Reading a nanobody interface with a DUF721 domain-containing protein

The target is a DUF721 domain-containing protein from Roseateles, possibly a single domain of it, and the binder is a nanobody. All structures and binding outcomes here are predictions, with no laboratory measurement behind them.

Target: MTTRYLPPRPKPAAPEPMDFGQAVSRHGTLAQLGQRLQASQRHLAVISVALPAGMRQFVQAGTLDDQGWTVVAHNAAIATKLRHMQPVLLRLLQEQGLLLEGELRIRVRQS

Starting nanobody: EVQLVESGGGVVQPGGSLRLSCVASRIIRRLGTVAWYRQTPGNQRDWLATIFPDGYIRYADSVKGRFTVSRDNAKNTVYLQMNSLRPEDTALYYCRDLFTGYWGQGTLVTVSS

Modelled complex:
């Protein structure tokens, strides 16, 4: 009998009212992530002027954080070329007021 | 080749306003990320502002609050509205498409009493 008279699961009331608070938090966190992703893409747009046209498709925007910005190379050969160009890429960003005190990081894409 | 043409330069008194235009050929391509620069004789080009395809704009501190960038995608045009002009704003003004790397020819702005 005891289980027969269970109220409607508190599960909808308890987690779902907190889901409103969590939903607002998740929305705020998703907005912050979206802003960082857009900012990362803007960094890529700035350095693209220095990349040969055939190289651009092998370069992607990566993490942007308080320590710097990551550009992701499709493979090790592209990463080596980016590292060789790193001073030029950094100057382009700094010319636009970007990455003034942060580092430019170069990583290889993990499959 | 993509051609960028600046226009709207001229002579203006201190405190005055000018609006510059940067136009790309409509047949060839649409403008993407566009940056404005200026140059005085004997100096490197100074960055002023950049407008990105998503509408985000960055300004150099030296012009923030006085200059405004906008775009009209239907006309393939980016504008630089310059207000509260000062004699030190006298320069040759350029736009650059950061995807192609091409520069315009420049338009002269002279601010003098």
């Amino acid at each position: 009998m005891t289980t027969r008279y269970l109220p409607p699961r508190p599960k909808p009331a308890a987690p779902e009212p907190m889901d409103f608070g969590q939903a607002v938090s998740r929305h705020g966190t998703l907005a912050q992530l979206g802003q960082r992703l857009q900012a990362s893409q803007r960094h890529l747009a700035v350095i693209s002027v220095a990349l040969p046209a055939g190289m651009r498709q092998f370069v992607q925007a990566g993490t942007l954080d308080d320590q710097g910005w990551t550009v992701v190379a499709h493979n090790a050969a592209i990463a080596t070329k980016l590292r060789h160009m790193q001073p030029v890429l950094l100057r382009l960003l700094q010319e636009q007021g970007l990455l003034l005190e942060g580092e430019l990081r170069i990583r290889v894409r993990q499959s | 080749e993509v051609q960028l043409v600046e226009s709207g330069g001229g002579v203006v008194q201190p405190g005055g306003s000018l609006r510059l235009s940067c136009v790309a050929s409509r047949i060839i391509r649409r403008l993407g990320t566009v940056a404005w620069y200026r140059q005085t004789p004997g100096n490197q080009r100074d960055w002023l502002a950049t407008i990105f395809p998503d509408g985000y704009i960055r300004y150099a501190d030296s012009v923030k609050g006085r200059f405004t960038v906008s775009r009209d995608n239907a006309k393939n045009t980016v504008y630089l509205q310059m207000n509260s002009l000062r004699p030190e704003d006298t320069a040759l003004y350029y736009c650059r498409d950061l995807f192609t790397g091409y520069w315009g020819q420049g338009t002269l702005v002279t601010v003098s009493s």

Residues are numbered sequentially along each chain, without an antibody numbering scheme. At the start, the binder's framework residues Tyr37 and Trp47 and its CDR2 residue Thr50 hydrogen-bond to target Gln96. Binder Phe52, Asp54 and Tyr56 gather around target Arg42, while Arg58 reaches the backbone of target Gln96 and Gly97. In CDR3, binder Leu98 rests on target Val46, and Phe99 meets target Arg56.

Each variant makes one or more swaps in the parent sequence, the best design so far, and is compared with it.

1. Q: Binder Phe52, in CDR2, lies against target Arg42 and Val46. Do the predictions give F52L priority? A: No, predicted binding falls. The variant has no dependable placement on the target. Leucine remains hydrophobic but probably cannot replace a flat ring spanning the arginine and valine.

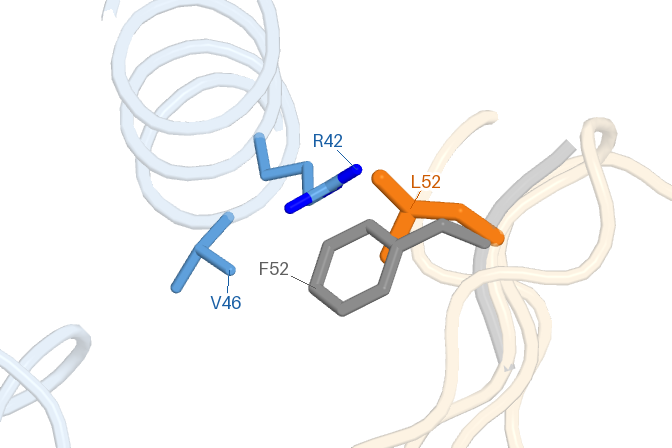
F52L laid onto the parent's pose near target Arg42 and Val46, with the old side chain gray, the new one orange and target residues blue. Throughout, dashed lines are the polar contacts of just the one model drawn; only those that persist from model to model count as bonds in the text.

2. Q: Binder Tyr56, in CDR2, also leans on target Arg42. What would you anticipate for modelled binding after Y56F? A: Essentially no change, and the parent stays. Phenylalanine keeps the Arg42 contact, suggesting that the hydroxyl adds little.

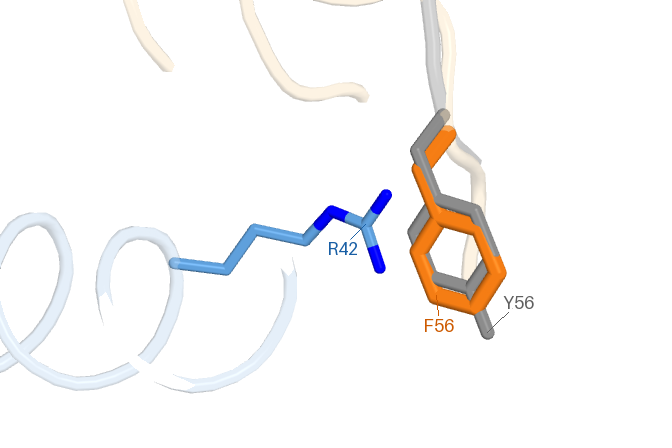
Y56F beside target Arg42.

3. Q: Binder Asp54, in CDR2, forms a salt bridge with target Arg42. Is the binder predicted to attach better after D54N? A: No, less well. No reliable pose emerges. Asparagine has nearly the same shape without the charge, so losing the salt bridge is the likely cost.

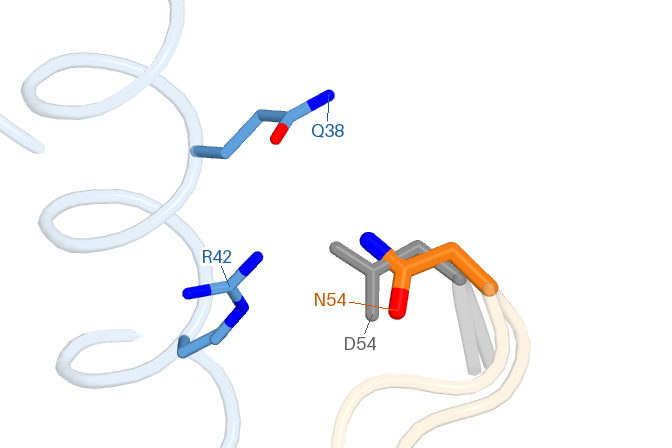
D54N laid onto the parent's pose near target Gln38 and Arg42.

4. Q: Binder Thr50, in CDR2, hydrogen-bonds to target Gln96. Does T50Q weaken or strengthen predicted binding? A: It weakens it, leaving the placement uncertain. Glutamine can also hydrogen-bond, but may be too long for a spot where several side chains converge.

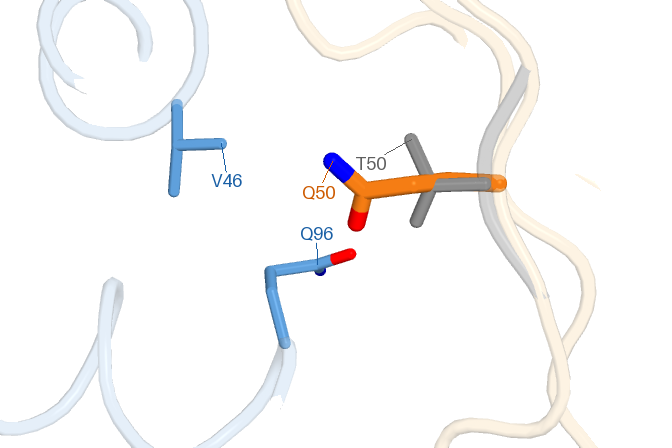
T50Q laid onto the parent's pose near target Val46 and Gln96.

5. Q: The parent retains the salt bridge from binder Asp54 to target Arg42. Should D54P be prioritized? A: No, computed binding drops. The complex has no trustworthy arrangement. Proline, like asparagine, removes the charge, and it may also distort the loop.

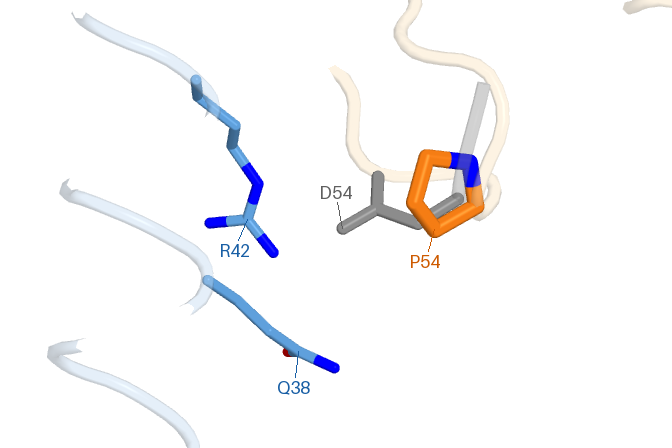
D54P laid onto the parent's pose near target Gln38 and Arg42.

6. Q: Binder Phe52 still covers target Arg42 and Val46. What would you expect from F52I? A: A decline in predicted binding, with no settled pose. A second aliphatic replacement falling short suggests that this surface needs more than hydrophobicity.

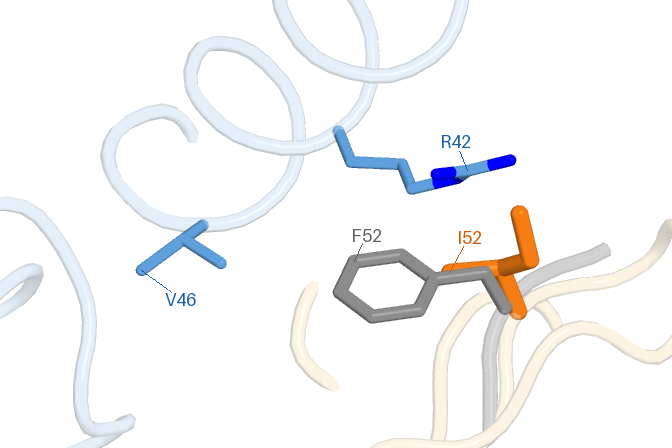
F52I laid onto the parent's pose near target Arg42 and Val46.

7. Q: Binder Arg58, in CDR2, hydrogen-bonds to the backbone of target Gln96 and Gly97 and touches target Leu98. Is attachment predicted to be better after R58N? A: Yes, and this becomes the parent sequence. Asn58 keeps the Gln96 backbone bond, and binder Trp47 gains contact with target Gly97. A shorter, neutral side chain may let this target loop sit closer.

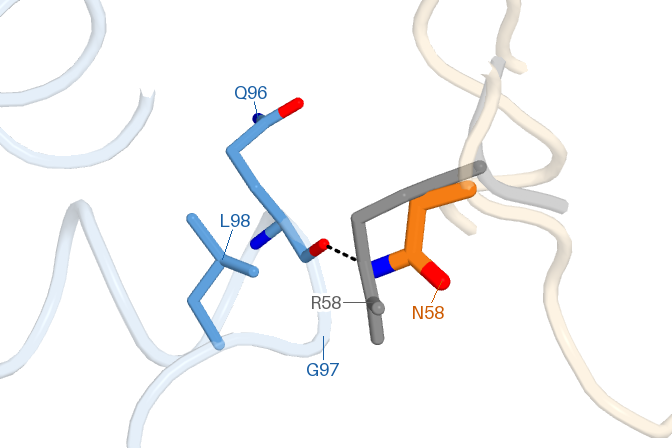
R58N beside target Gln96, Gly97 and Leu98.

8. Q: Binder Phe52 rests on target Arg42 and Val46 in this parent too. Does F52Y strengthen or weaken modelled binding? A: It weakens it. Tyrosine keeps those contacts and adds target Ala45, but binder Trp47 leaves target Gly97 and binder Phe99 stops lying against target Arg56. The hydroxyl may nudge the binder out of its best fit.

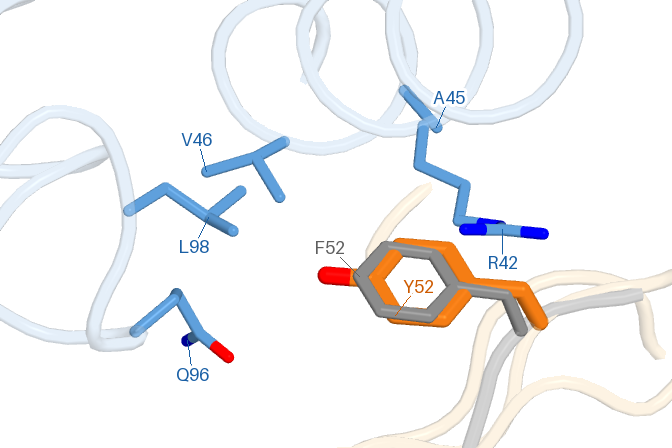
F52Y among target Arg42, Ala45, Val46, Gln96 and Leu98.

9. Q: Binder Leu98, in CDR3, now sits against target Gln96. Does L98F deserve priority? A: Yes, predicted binding rises, and the swap is carried forward. Phe98 touches target Val46 and Val49 as well as Gln96, although binder Phe99 loses its packing with target Arg56. The larger ring probably covers the hydrophobic helix surface more fully.

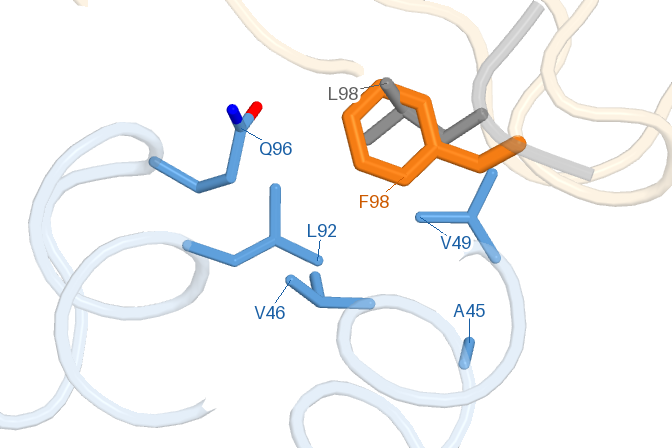
L98F among target Ala45, Val46, Val49, Leu92 and Gln96.

10. Q: Binder Tyr56 still leans on target Arg42. What would you anticipate from Y56F in the current parent? A: Predicted binding is about the same, and the parent stays. The pose shifts, yet the ring remains on Arg42, so the hydroxyl again seems dispensable.

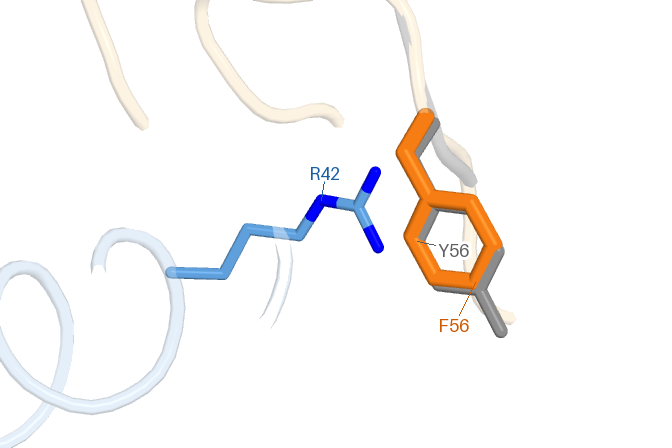
Y56F next to target Arg42.

11. Q: Binder Ile57, in CDR2, has no steady target contact, Asn58 bonds to the target Gln96 backbone, Phe98 covers target Val46, Val49 and Gln96, and Phe99 bonds through backbone to target Arg56. Is the binder predicted to attach better with I57K, N58R, F98L and F99Q together? A: No, far less well, and it has no dependable pose. Undoing both earlier gains plausibly contributes, but the blame cannot be divided among these swaps.

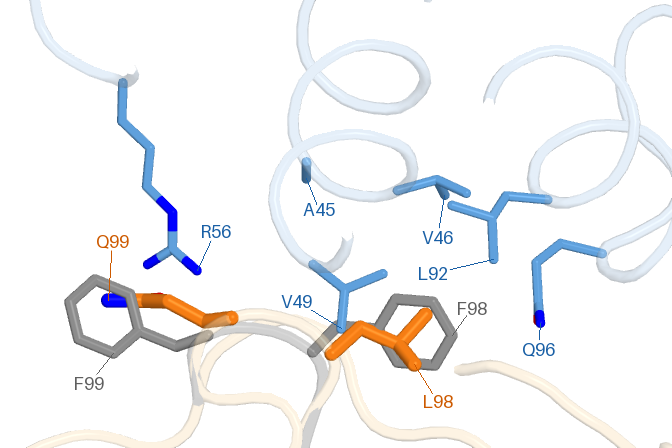
F98L and F99Q near target Ala45, Val46, Val49, Arg56, Leu92 and Gln96.

12. Q: Binder Arg29, in CDR1, makes no lasting contact with the target. Does R29F weaken or strengthen computed binding? A: Neither, and the swap is not kept. Phenylalanine finds no steady partner either, which probably explains why such different chemistry matters so little.

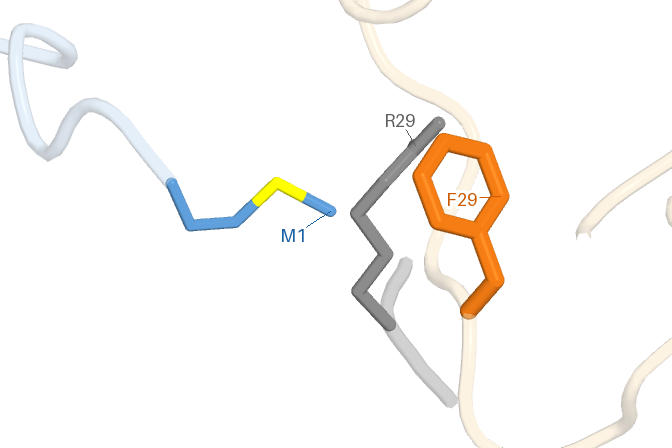
R29F with target Met1, the old binder laid onto the new pose.

13. Q: Binder Asn58 hydrogen-bonds to the backbone of target Gln96. Should N58F be prioritized? A: No, predicted binding falls steeply. No convincing pose remains. Arginine and asparagine can both donate a hydrogen bond to the target backbone, whereas phenylalanine cannot, and its rigid bulk may crowd the loop.

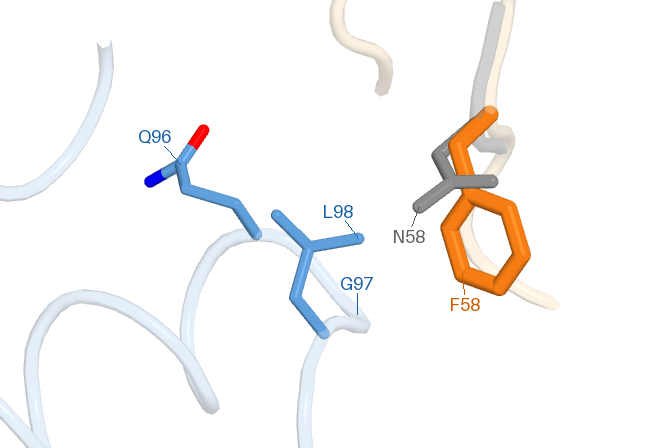
N58F laid onto the parent's pose near target Gln96, Gly97 and Leu98.

14. Q: Binder Phe99, in CDR3, makes a backbone hydrogen bond with target Arg56. What would you expect from F99N? A: Essentially no change in predicted binding, so the parent stays. Asn99 only grazes Arg56, suggesting that neither the ring nor a close contact here contributes much in this parent.

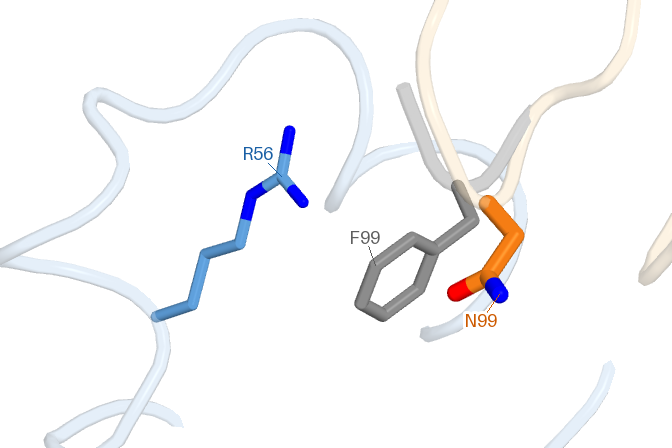
F99N beside target Arg56.

15. Q: Binder Thr50 and Asn58 hydrogen-bond to target Gln96, Phe52 covers target Arg42 and Val46, and Asp54 pairs with Arg42. Is attachment predicted to be better after T50V, F52Y, D54F and N58Q together? A: No, it is far worse, with the placement unresolved. The variant removes a hydroxyl and a charge and includes F52Y, which was unfavorable alone. Each may contribute, but their shares are unknown.

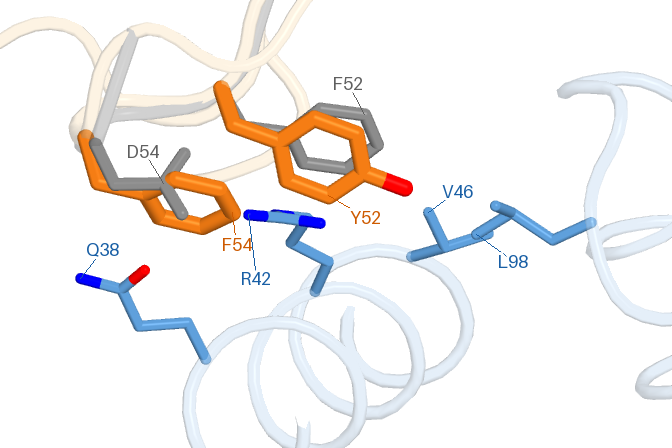
F52Y and D54F laid onto the parent's pose near target Gln38, Arg42, Val46 and Leu98.

16. Q: The parent keeps the hydrogen bond from binder Thr50 to target Gln96. Does T50L strengthen or weaken predicted binding? A: It weakens it greatly, and no reliable pose is found. Leucine is larger and lacks a polar side chain. Together with the glutamine result, this suggests that the site needs something small as well as polar.

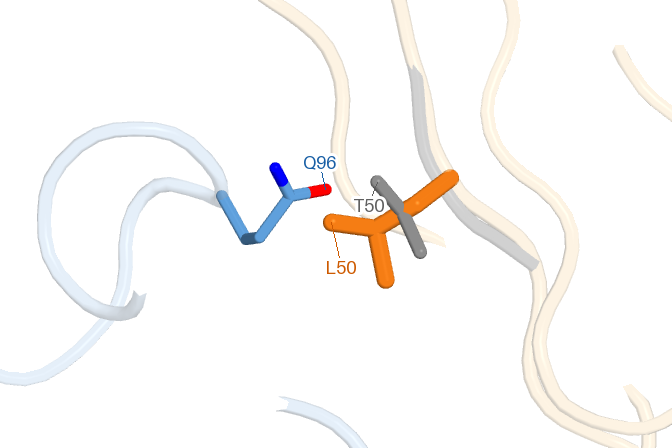
T50L laid onto the parent's pose near target Gln96.

17. Q: Binder Phe98 lies against target Val46, Val49 and Gln96. Does F98Y deserve priority? A: No, modelled binding drops sharply. Tyr98 keeps those contacts and adds a hydrogen bond to Gln96, while binder Phe52 gains target Ala45. However, binder Tyr37 and Trp47 lose their bonds to Gln96, and Trp47 leaves target Gly97. The new hydroxyl probably competes for Gln96 and upsets the existing network.

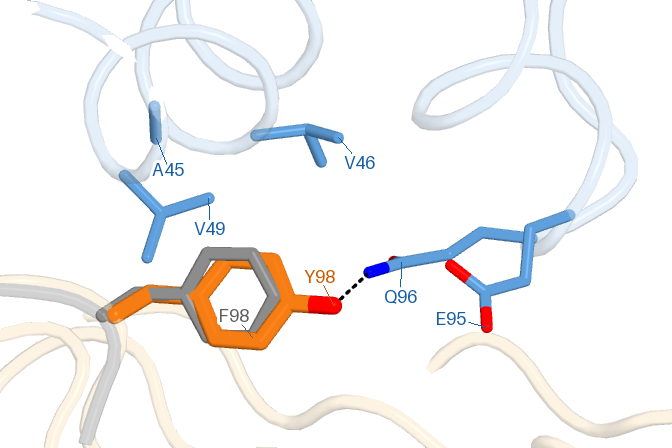
F98Y near target Ala45, Val46, Val49, Glu95 and Gln96, the old binder laid onto the new pose.

18. Q: Binder Asp97, in CDR3, only brushes target Val49. What would you anticipate from D97V? A: A large decline in predicted binding, with no settled pose. So slight a contact does not explain the result. Asp97 may help shape CDR3 and position its neighbor Phe98.

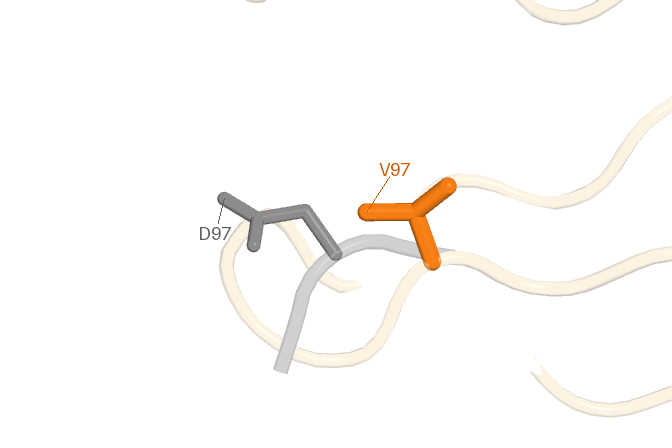
D97V, with no target residue close enough to be drawn.

19. Q: Binder Tyr56 leans on target Arg42, Ile57 has no steady contact, Arg96 in CDR3 grazes target Val49 and Leu92, and Phe99 bonds through backbone to target Arg56. Is the binder predicted to attach better with Y56F, I57K, R96L and F99N together? A: Yes, and all are carried forward. Phe56 stays on Arg42, Asn99 keeps the backbone bond, and Lys57 and Leu96 have no steady target partners. Binder Tyr37 gains packing and a hydrogen bond with target Glu95, while Trp47 loses target Gly97. Y56F and F99N were neutral alone, so the other swaps or the combination may act indirectly, but none can be credited individually.

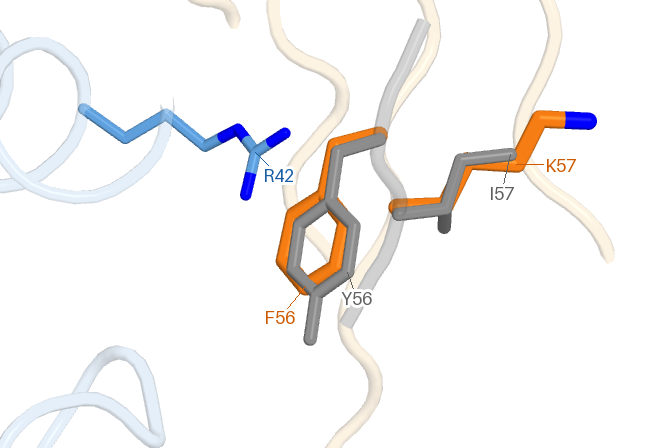
Y56F and I57K near target Arg42.

This last variant is the best design overall, combining Y56F, I57K, R58N, R96L, L98F and F99N. It is predicted to bind far better than the start, with a well-defined modelled interface.

Final nanobody: EVQLVESGGGVVQPGGSLRLSCVASRIIRRLGTVAWYRQTPGNQRDWLATIFPDGFKNYADSVKGRFTVSRDNAKNTVYLQMNSLRPEDTALYYCLDFNTGYWGQGTLVTVSS

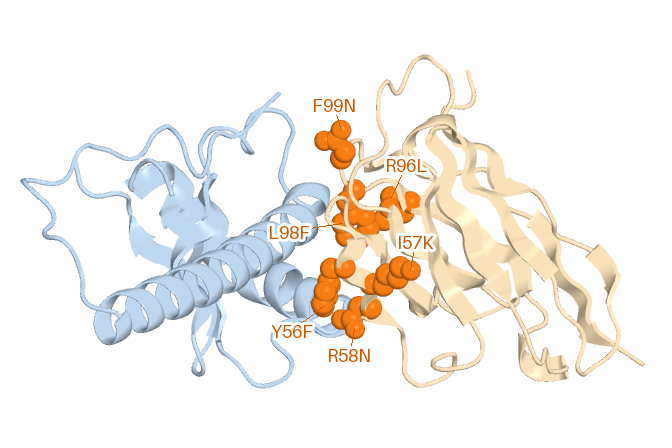
The whole final complex, with the target pale blue, the binder pale orange and side chains that differ from the start as orange spheres.

What does this target want from a binder? Around target Gln96, the predictions favor a closely fitted polar network: binder Tyr37 and Trp47, which also meet target Glu95, a small threonine at 50, and asparagine at 58 for the backbone of target Gln96 and Gly97. Around target Arg42, they favor a negative aspartate at binder position 54, phenylalanine at 52 and either phenylalanine or tyrosine at 56. The hydrophobic patch of target Val46 and Val49 is best served by phenylalanine at binder position 98. Binder positions 29 and 99 appear more tolerant.

The predictions argue against larger side chains at binder position 50, aliphatic ones at 52, losing the charge at 54, phenylalanine at 58 and valine in place of Asp97. They also disfavor adding a hydroxyl to the ring at 52 or 98, where new contacts come at the expense of existing ones.